# Mutating an antibody Fv against an ETS domain

The starting design is an antibody Fv modelled against an ETS domain-containing protein from Helobdella robusta.

Target sequence: GCSGQIQLWQFLLELLSDAGNSNFISWEGDGGEFKLVDPDEVARKWGEKKSKPNMNYDKLSRALRYYYDKNIMAKVQGKRYAYKFDFVGLAQALQPPSTNG

Starting design: VH: DVQLQESGPSLVKPSQTLSLTCSVTGDSIRLQIWSWIRKFPGNRLEYMGYVFNPAVKFYNPSLKSRISITRDTSKNQYYLDLNSVTTEDTATYYCANLLLDYWGQGTLVTVSA VL: DIVLTQSPATLSVTPGNSVSLSCRASQSVSNRLHWYQQKSHESPRLLIKAISQRVSGIPSRFSGSGSGTDFTLSINSVETEDFGMYFCQQSQSNPFTFGGGTKLEIK

Predicted complex (target, then binder):
């Protein structure tokens, strides 16, 4: 969206949509699972996007836990830095239905 | 406003590949997830699958090796390819978003010799 | 696949009367159960999402209820524009599935 209004899930999808980022974030499998290959680098890039120079993985991971309650994402059990999108929950969070009103 | 429009042939011969295009206007397809659905004669609806990118997609197992859903963000289009069609694939085909709250108008495809 | 069974298959009603349409799931779909209307020669139109959340622009005479495996779409005081097909759809499990539909027709 507009500057300063991007949500963390949008940011992660933007990063994941560019194969050039595979050194620090990548999809795993074909069901929406992804891994923060370099969690500190992902956190640094998020901090740059939000103009928050003290961003780190601990803060980023706490923000990701918020998404569990919203059914946007889940932590992959047994794998460090691995998460899985719930695309139905995400799509519901993305937009209201289109109406001219 | 987001609008979706299906295009492609209305008649396909058995054993050929059915290829359809969904053109999306009013928003970019890049960060959204897009679906194909079909409605058979007799009002049965079947969810065919969705695509976000090559790593994030789903195909209904009923169609598994015959279906491919792809996209071209530079044209703001996504595509359905259904191989080896039979008369049982005759249906109205719809493109839609993942939540199925935006639908194209539908295109009837008849599979006939 | 999760099977959604809709009943009745056809429901005849005089405009002004109220009706309820049933959808039963073969297993729990949580709150990921949605209702669509499809009139002749039109695309499906989302009416209710997540069991009971009416989509913007949908008249208040439409409401949804239910939980788990048993769901209902209610139309209070049916109007002539309401006749057509109604489908439930689940998005809990891939593949997403639709019910077989209920045809709402004039009595």
């Amino acid at each position: 969206g507009c500057s300063g209004q991007i949500q963390l899930w949008q940011f992660l999808l933007e990063l994941l949509s560019d194969a050039g980022n595979s050194n620090f974030i990548s999809w795993e499998g074909d069901g929406g699972e992804f891994k923060l290959v370099d969690p500190d680098e992902v956190a640094r890039k998020w901090g740059e996007k939000k103009s928050k120079p003290n961003m780190n993985y601990d803060k980023l991971s706490r923000a990701l836990r918020y998404y569990y309650d919203k059914n946007i994402m889940a932590k992959v059990q047994g794998k460090r830095y691995a998460y899985k999108f719930d695309f139905v929950g995400l799509a519901q969070a993305l937009q209201p239905p289109s109406t001219n009103g | 406003d987001v609008q979706l429009q299906e295009s492609g042939p209305s008649l396909v011969k058995p054993s050929q590949t059915l290829s359809l295009t969904c053109s999306v206007t009013g928003d970019s397809i890049r960060l959204q997830i897009w679906s194909w659905i079909r409605k058979f004669p007799g009002n049965r609806l079947e969810y065919m699958g969705y695509v976000f990118n090559p790593a994030v997609k789903f195909y209904n197992p009923s169609l598994k090796s015959r279906i491919s859903i792809t996209r071209d963000t530079s044209k703001n289009q996504y595509y359905l390819d259904l191989n080896s069609v039979t008369t049982e694939d005759t249906a109205t085909y719809y493109c839609a978003n993942l939540l199925l709250d935006y639908w194209g108008q539908g295109t009837l495809v008849t599979v006939s010799a | 696949d999760i099977v959604l069974t809709q009943s009745p298959a056809t429901l005849s009603v005089t405009p002004g009367n109220s009706v309820s349409l049933s959808c039963r799931a073969s297993q729990s779909v949580s709150n990921r159960l949605h209702w669509y209307q499809q009139k002749s020669h039109e695309s499906p139109r989302l009416l209710i999402k997540a069991i009971s959340q009416r989509v913007s622009g949908i008249p208040s005479r439409f409401s949804g209820s239910g939980s788990g495996t048993d769901f209902t779409l209610s139309i209070n005081s049916v109007e002539t524009e309401d006749f057509g097909m109604y489908f439930c759809q689940q998005s809990q499990s891939n593949p997403f599935t639709f019910g077989g539909g209920t045809k709402l027709e004039i009595k």

All structures and outcomes here are computed predictions, not laboratory measurements. Antibody residues are marked heavy or light and numbered sequentially along each chain.

The starting interface is largely hydrophobic. In CDR-H1, heavy L31 rests against target E14 and heavy I33 against target F87. In CDR-H2, heavy F52 meets target L13, heavy A55 meets target W27, and heavy V56 spans target W27 and F87. In CDR-H3, heavy L98 and L99 cover the target helix bearing F87, A91 and Q92. Light R32 forms a salt bridge with target D86 and joins light F96 against target V88, while light S56 touches target T99.

## The helix face and its neighbours

Step 1, heavy L99Y + D101G, is predicted to weaken binding. Heavy L99 originally lies against target A91 and Q92, whereas heavy D101 has no consistent partner. The variant cannot be placed reliably, so its contacts are unknown. Tyrosine may fit poorly against the helix, or glycine may loosen CDR-H3; the two effects cannot be separated.

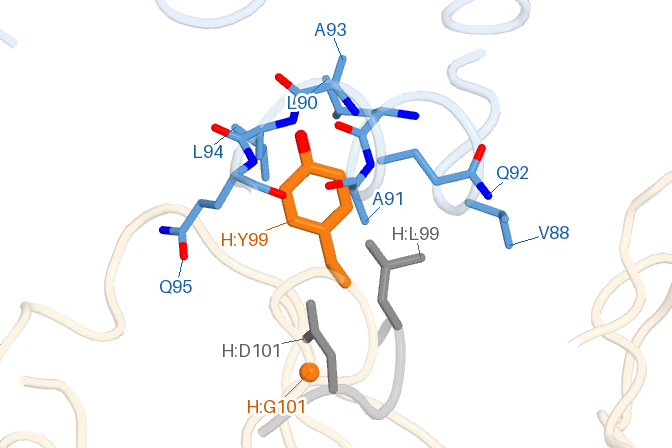
Heavy L99Y + D101G laid onto the earlier pose near target A91 and Q92, with old side chains gray, new ones orange and target residues blue. Throughout, dashed lines are the polar contacts of just the one model drawn; the text goes by what most predictions agree on, which may be fewer bonds.

Step 2, heavy L99K, comes out behind the starting design in the prediction. Leucine's contacts with target A91 and Q92 give way to an uncertain arrangement. Alanine offers only a methyl group, so a charged lysine probably finds little there to compensate for losing its surrounding water.

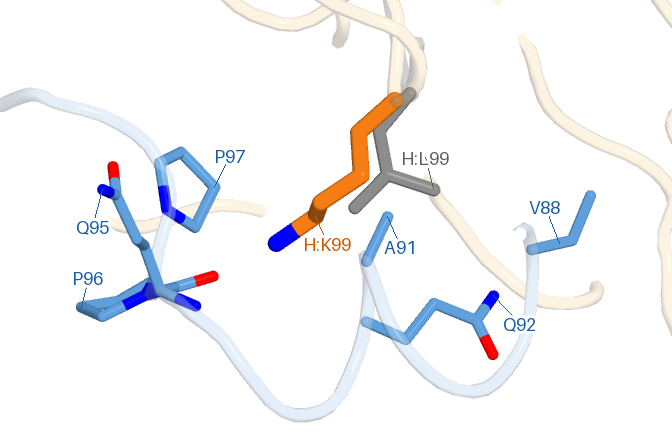
Heavy L99K laid onto the earlier pose, beside target A91, Q92 and Q95.

Step 3, heavy V56R + light F96Y, is predicted to be severely damaging. The valine sits on target W27 and F87, and the phenylalanine on target V88; the variant has no dependable pose. Both mutations bring polar groups to nonpolar contacts, and either could be responsible.

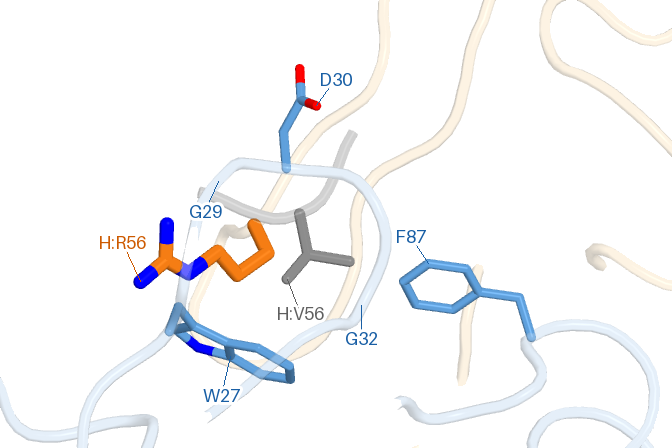
Heavy V56R near target W27, D30 and F87.

## CDR-H1 and the light-chain contacts

Step 4, heavy Q32H, leaves predicted binding about the same. The glutamine has no stable contact, and the histidine only grazes target L94 in a shifted pose. So faint a touch seems to add little, and the mutation is not kept.

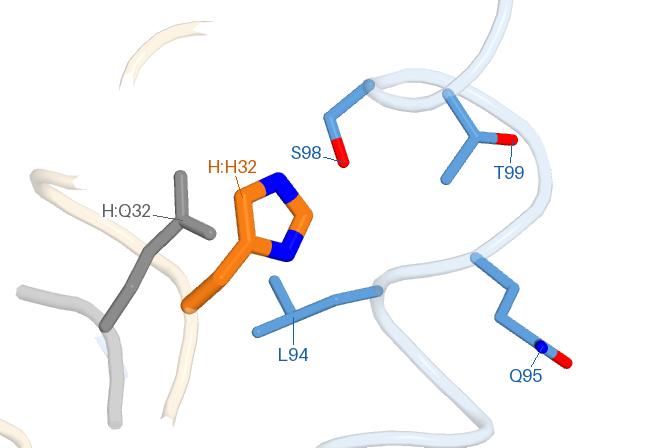
Heavy Q32H beside target L94 and Q95.

Step 5, heavy L31Y, comes out level in the prediction. The pose shifts, and leucine's contact with target E14 is exchanged for glancing contacts with target C2, Q10 and L94. The larger ring apparently finds no snug site, and leucine stays.

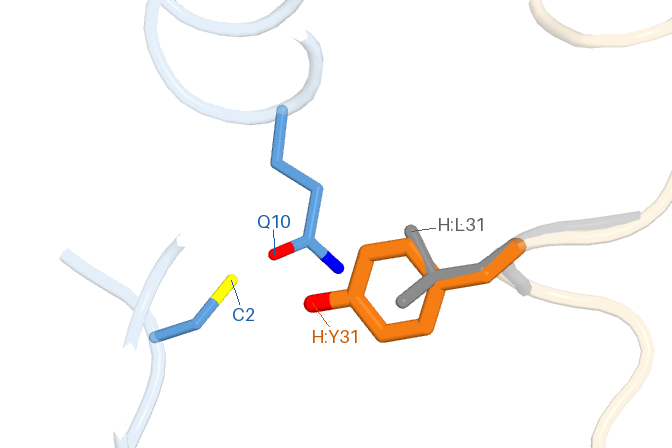
Heavy L31Y near target C2 and Q10, with the old binder laid onto the new pose.

In step 6, light R32L is predicted to weaken binding. Arginine both pairs with target D86 and leans on target V88, while the leucine variant has no trustworthy placement. Leucine could supply nonpolar contact but cannot form a salt bridge, which suggests that the charge matters.

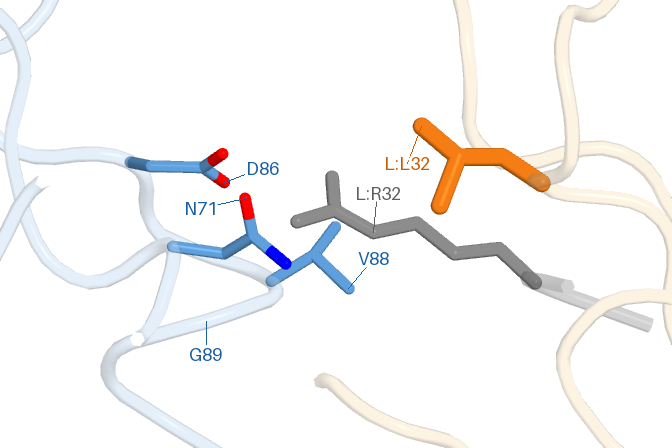
Light R32L with target N71, D86 and V88.

Step 7, light S56T, is predicted to be tolerated without gain. Serine touches target T99, whereas threonine holds no lasting contact, so this interaction looks dispensable. The starting design remains the best design so far.

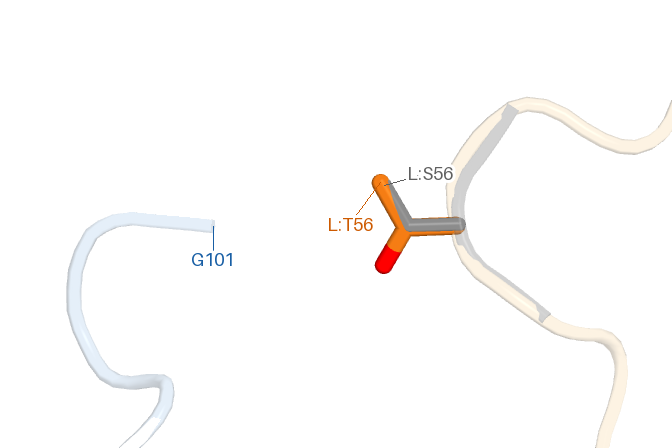
Light S56T near target G101, with the old binder laid onto the new pose.

## Around target W27, F87 and V88

Step 8, heavy A55D + L98R, falls far behind in the prediction. The alanine lies against target W27 and the leucine against target F87 and A91; no reliable arrangement emerges for the variant. Burying charge against these hydrophobic residues is a plausible cost, although neither mutation is tested alone.

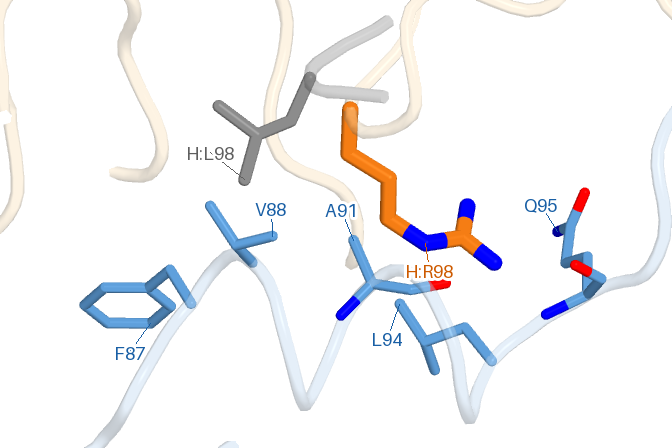
Heavy L98R laid onto the earlier pose, facing target F87 and A91.

With step 9, light S91V, predicted binding weakens. Serine only brushes target V88, and the variant's position is uncertain, so the contacts do not explain the loss. Valine's branching next to the backbone, or its lack of a polar group, may suit this part of CDR-L3 poorly.

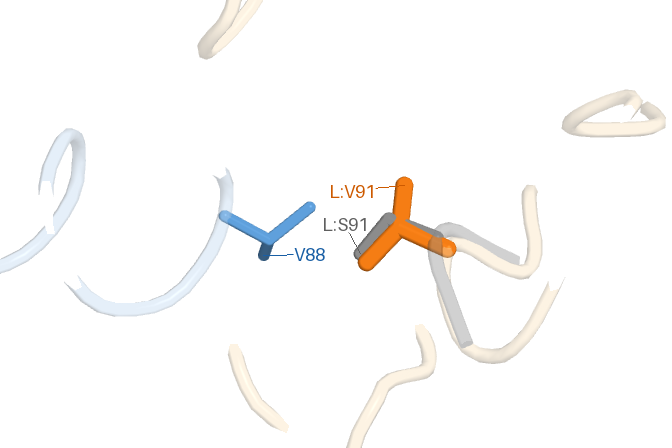
Light S91V laid onto the earlier pose, next to target V88.

Step 10, heavy A55H + K57N, makes little predicted difference and is not carried forward. Histidine rests on target W27 as alanine does, while asparagine loses lysine's marginal contact with target D30. Heavy position 55 appears to have room for a ring, at least in this pairing.

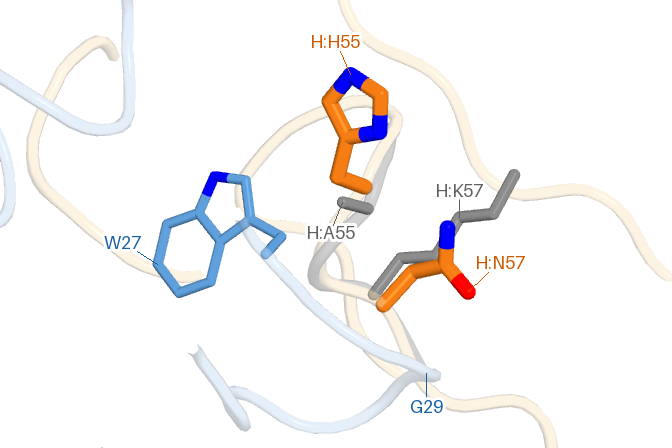
Heavy A55H + K57N near target W27 and G29.

Step 11, heavy V56P, is predicted to be neutral. Proline keeps valine's contact with target W27 but loses target F87, which heavy F52 now reaches. That exchange may explain the even result. The starting design is still the best design so far.

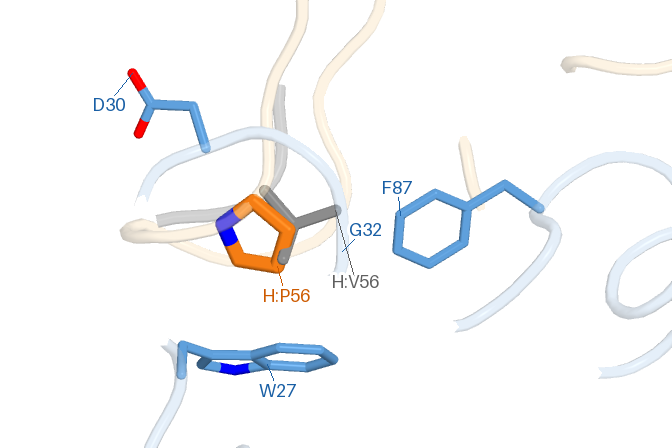
Heavy V56P beside target W27 and F87.

Step 12, heavy I29V + I33G, comes out ahead in the prediction, and both mutations are kept. Heavy position 29 has no regular target contact before or after, and glycine at heavy 33 gives up isoleucine's contact with target F87. The pose shifts: heavy F52 leaves target L13 for F87 and L90, and heavy A55 gains target S17. Removing a side chain may let the phenylalanine settle against the helix, but neither mutation can be credited alone.

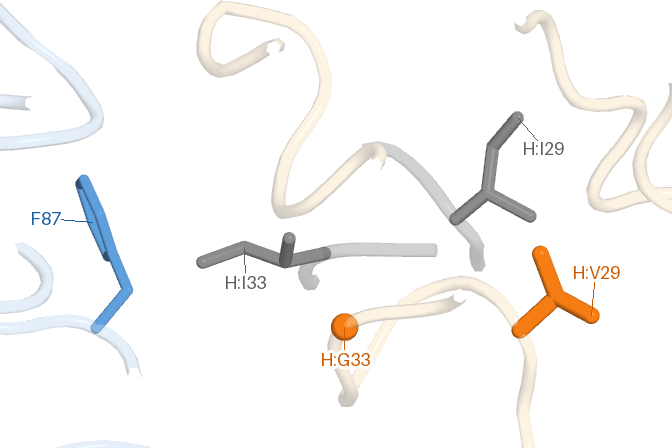
Heavy I29V + I33G with target F87.

## The light chain at target D86 and V88

Step 13 adds light R32E to this new best design and is predicted to weaken binding greatly. Arginine's salt bridge to target D86 and contact with target V88 give way to an unresolved pose. Glutamate would put a negative charge near the aspartate. Together with light R32L, this suggests that removing the positive charge is costly and reversing it more so, although the two backgrounds differ.

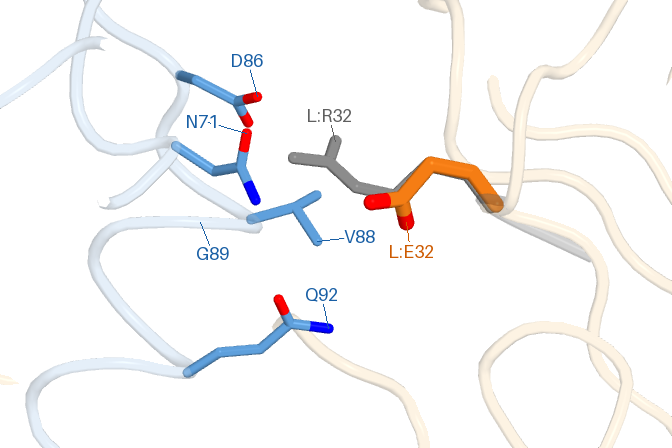
Light R32E laid onto the earlier pose, near target D86 and V88.

Step 14, light S91N, is predicted to be advantageous and joins the best design so far. Where serine only skims target V88, asparagine sits firmly against it. Since valine fares worse here in the starting design, added bulk alone is an unlikely explanation. Asparagine may help by reaching farther while staying polar.

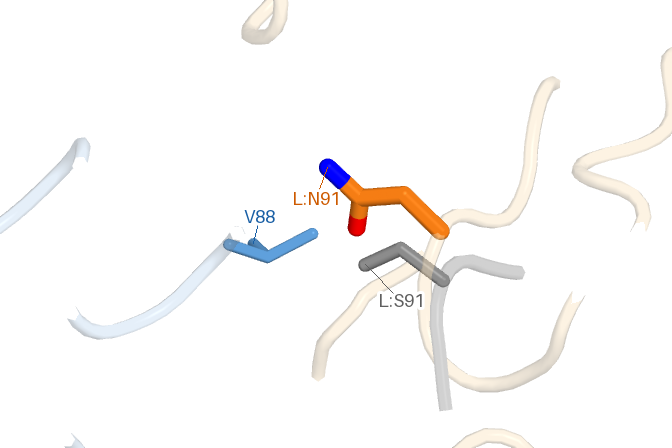
Light S91N beside target V88.

## CDR-H1 and target L94 to P96

Step 15, heavy L31I, is predicted to strengthen binding and is retained. By now the leucine makes only slight contact with target L94, whereas isoleucine lies against target Q95. Other residues gain too: heavy R30 meets target P96, heavy Q32 meets target L94, and heavy N97 forms a hydrogen bond to target Q95. Leucine and isoleucine are isomers, so the benefit probably comes from shape, with the different branching helping the loop seat at the helix end.

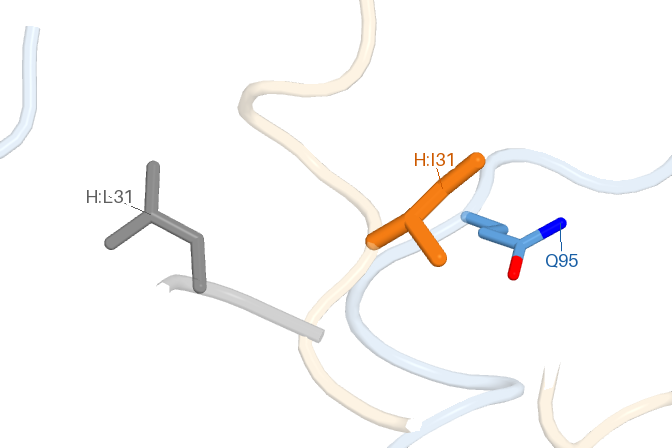
Heavy L31I near target Q95, with the old binder laid onto the new pose.

## The whole interface

The overall best design carries heavy I29V + L31I + I33G and light S91N. It comes out far ahead of the starting design in the prediction, and its interface is modelled with confidence.

Final design: VH: DVQLQESGPSLVKPSQTLSLTCSVTGDSVRIQGWSWIRKFPGNRLEYMGYVFNPAVKFYNPSLKSRISITRDTSKNQYYLDLNSVTTEDTATYYCANLLLDYWGQGTLVTVSA VL: DIVLTQSPATLSVTPGNSVSLSCRASQSVSNRLHWYQQKSHESPRLLIKAISQRVSGIPSRFSGSGSGTDFTLSINSVETEDFGMYFCQQNQSNPFTFGGGTKLEIK

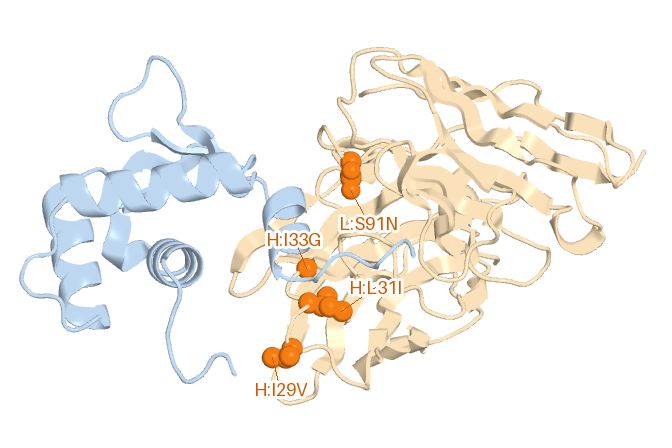
The final complex, with the target pale blue, the binder pale orange and side chains that differ from the start as orange spheres.

For this target, the predictions favor a hydrophobic centre over the helix carrying F87, V88 and A91, supplied by heavy F52, L98 and L99 and light F96. Beside it, heavy V56 covers target W27 and F87. Proline is tolerated there, as is histidine at heavy 55 alongside heavy K57N. Glycine at heavy 33, tested only with valine at heavy 29, is favored and may leave room for this packing.

Around that centre, the predictions favor a positive side chain at light 32 facing target D86, and a polar asparagine at light 91 beside target V88. At the helix end they favor isoleucine at heavy 31 against target Q95, which also forms hydrogen bonds with heavy N97 and D101 in the final model.

They argue against leucine or glutamate at light 32, valine at light 91 and lysine at heavy 99. Charged residues at heavy 55, 56 and 98, tyrosine at heavy 99 or light 96, and glycine at heavy 101 also look risky, although that evidence comes only from paired mutations.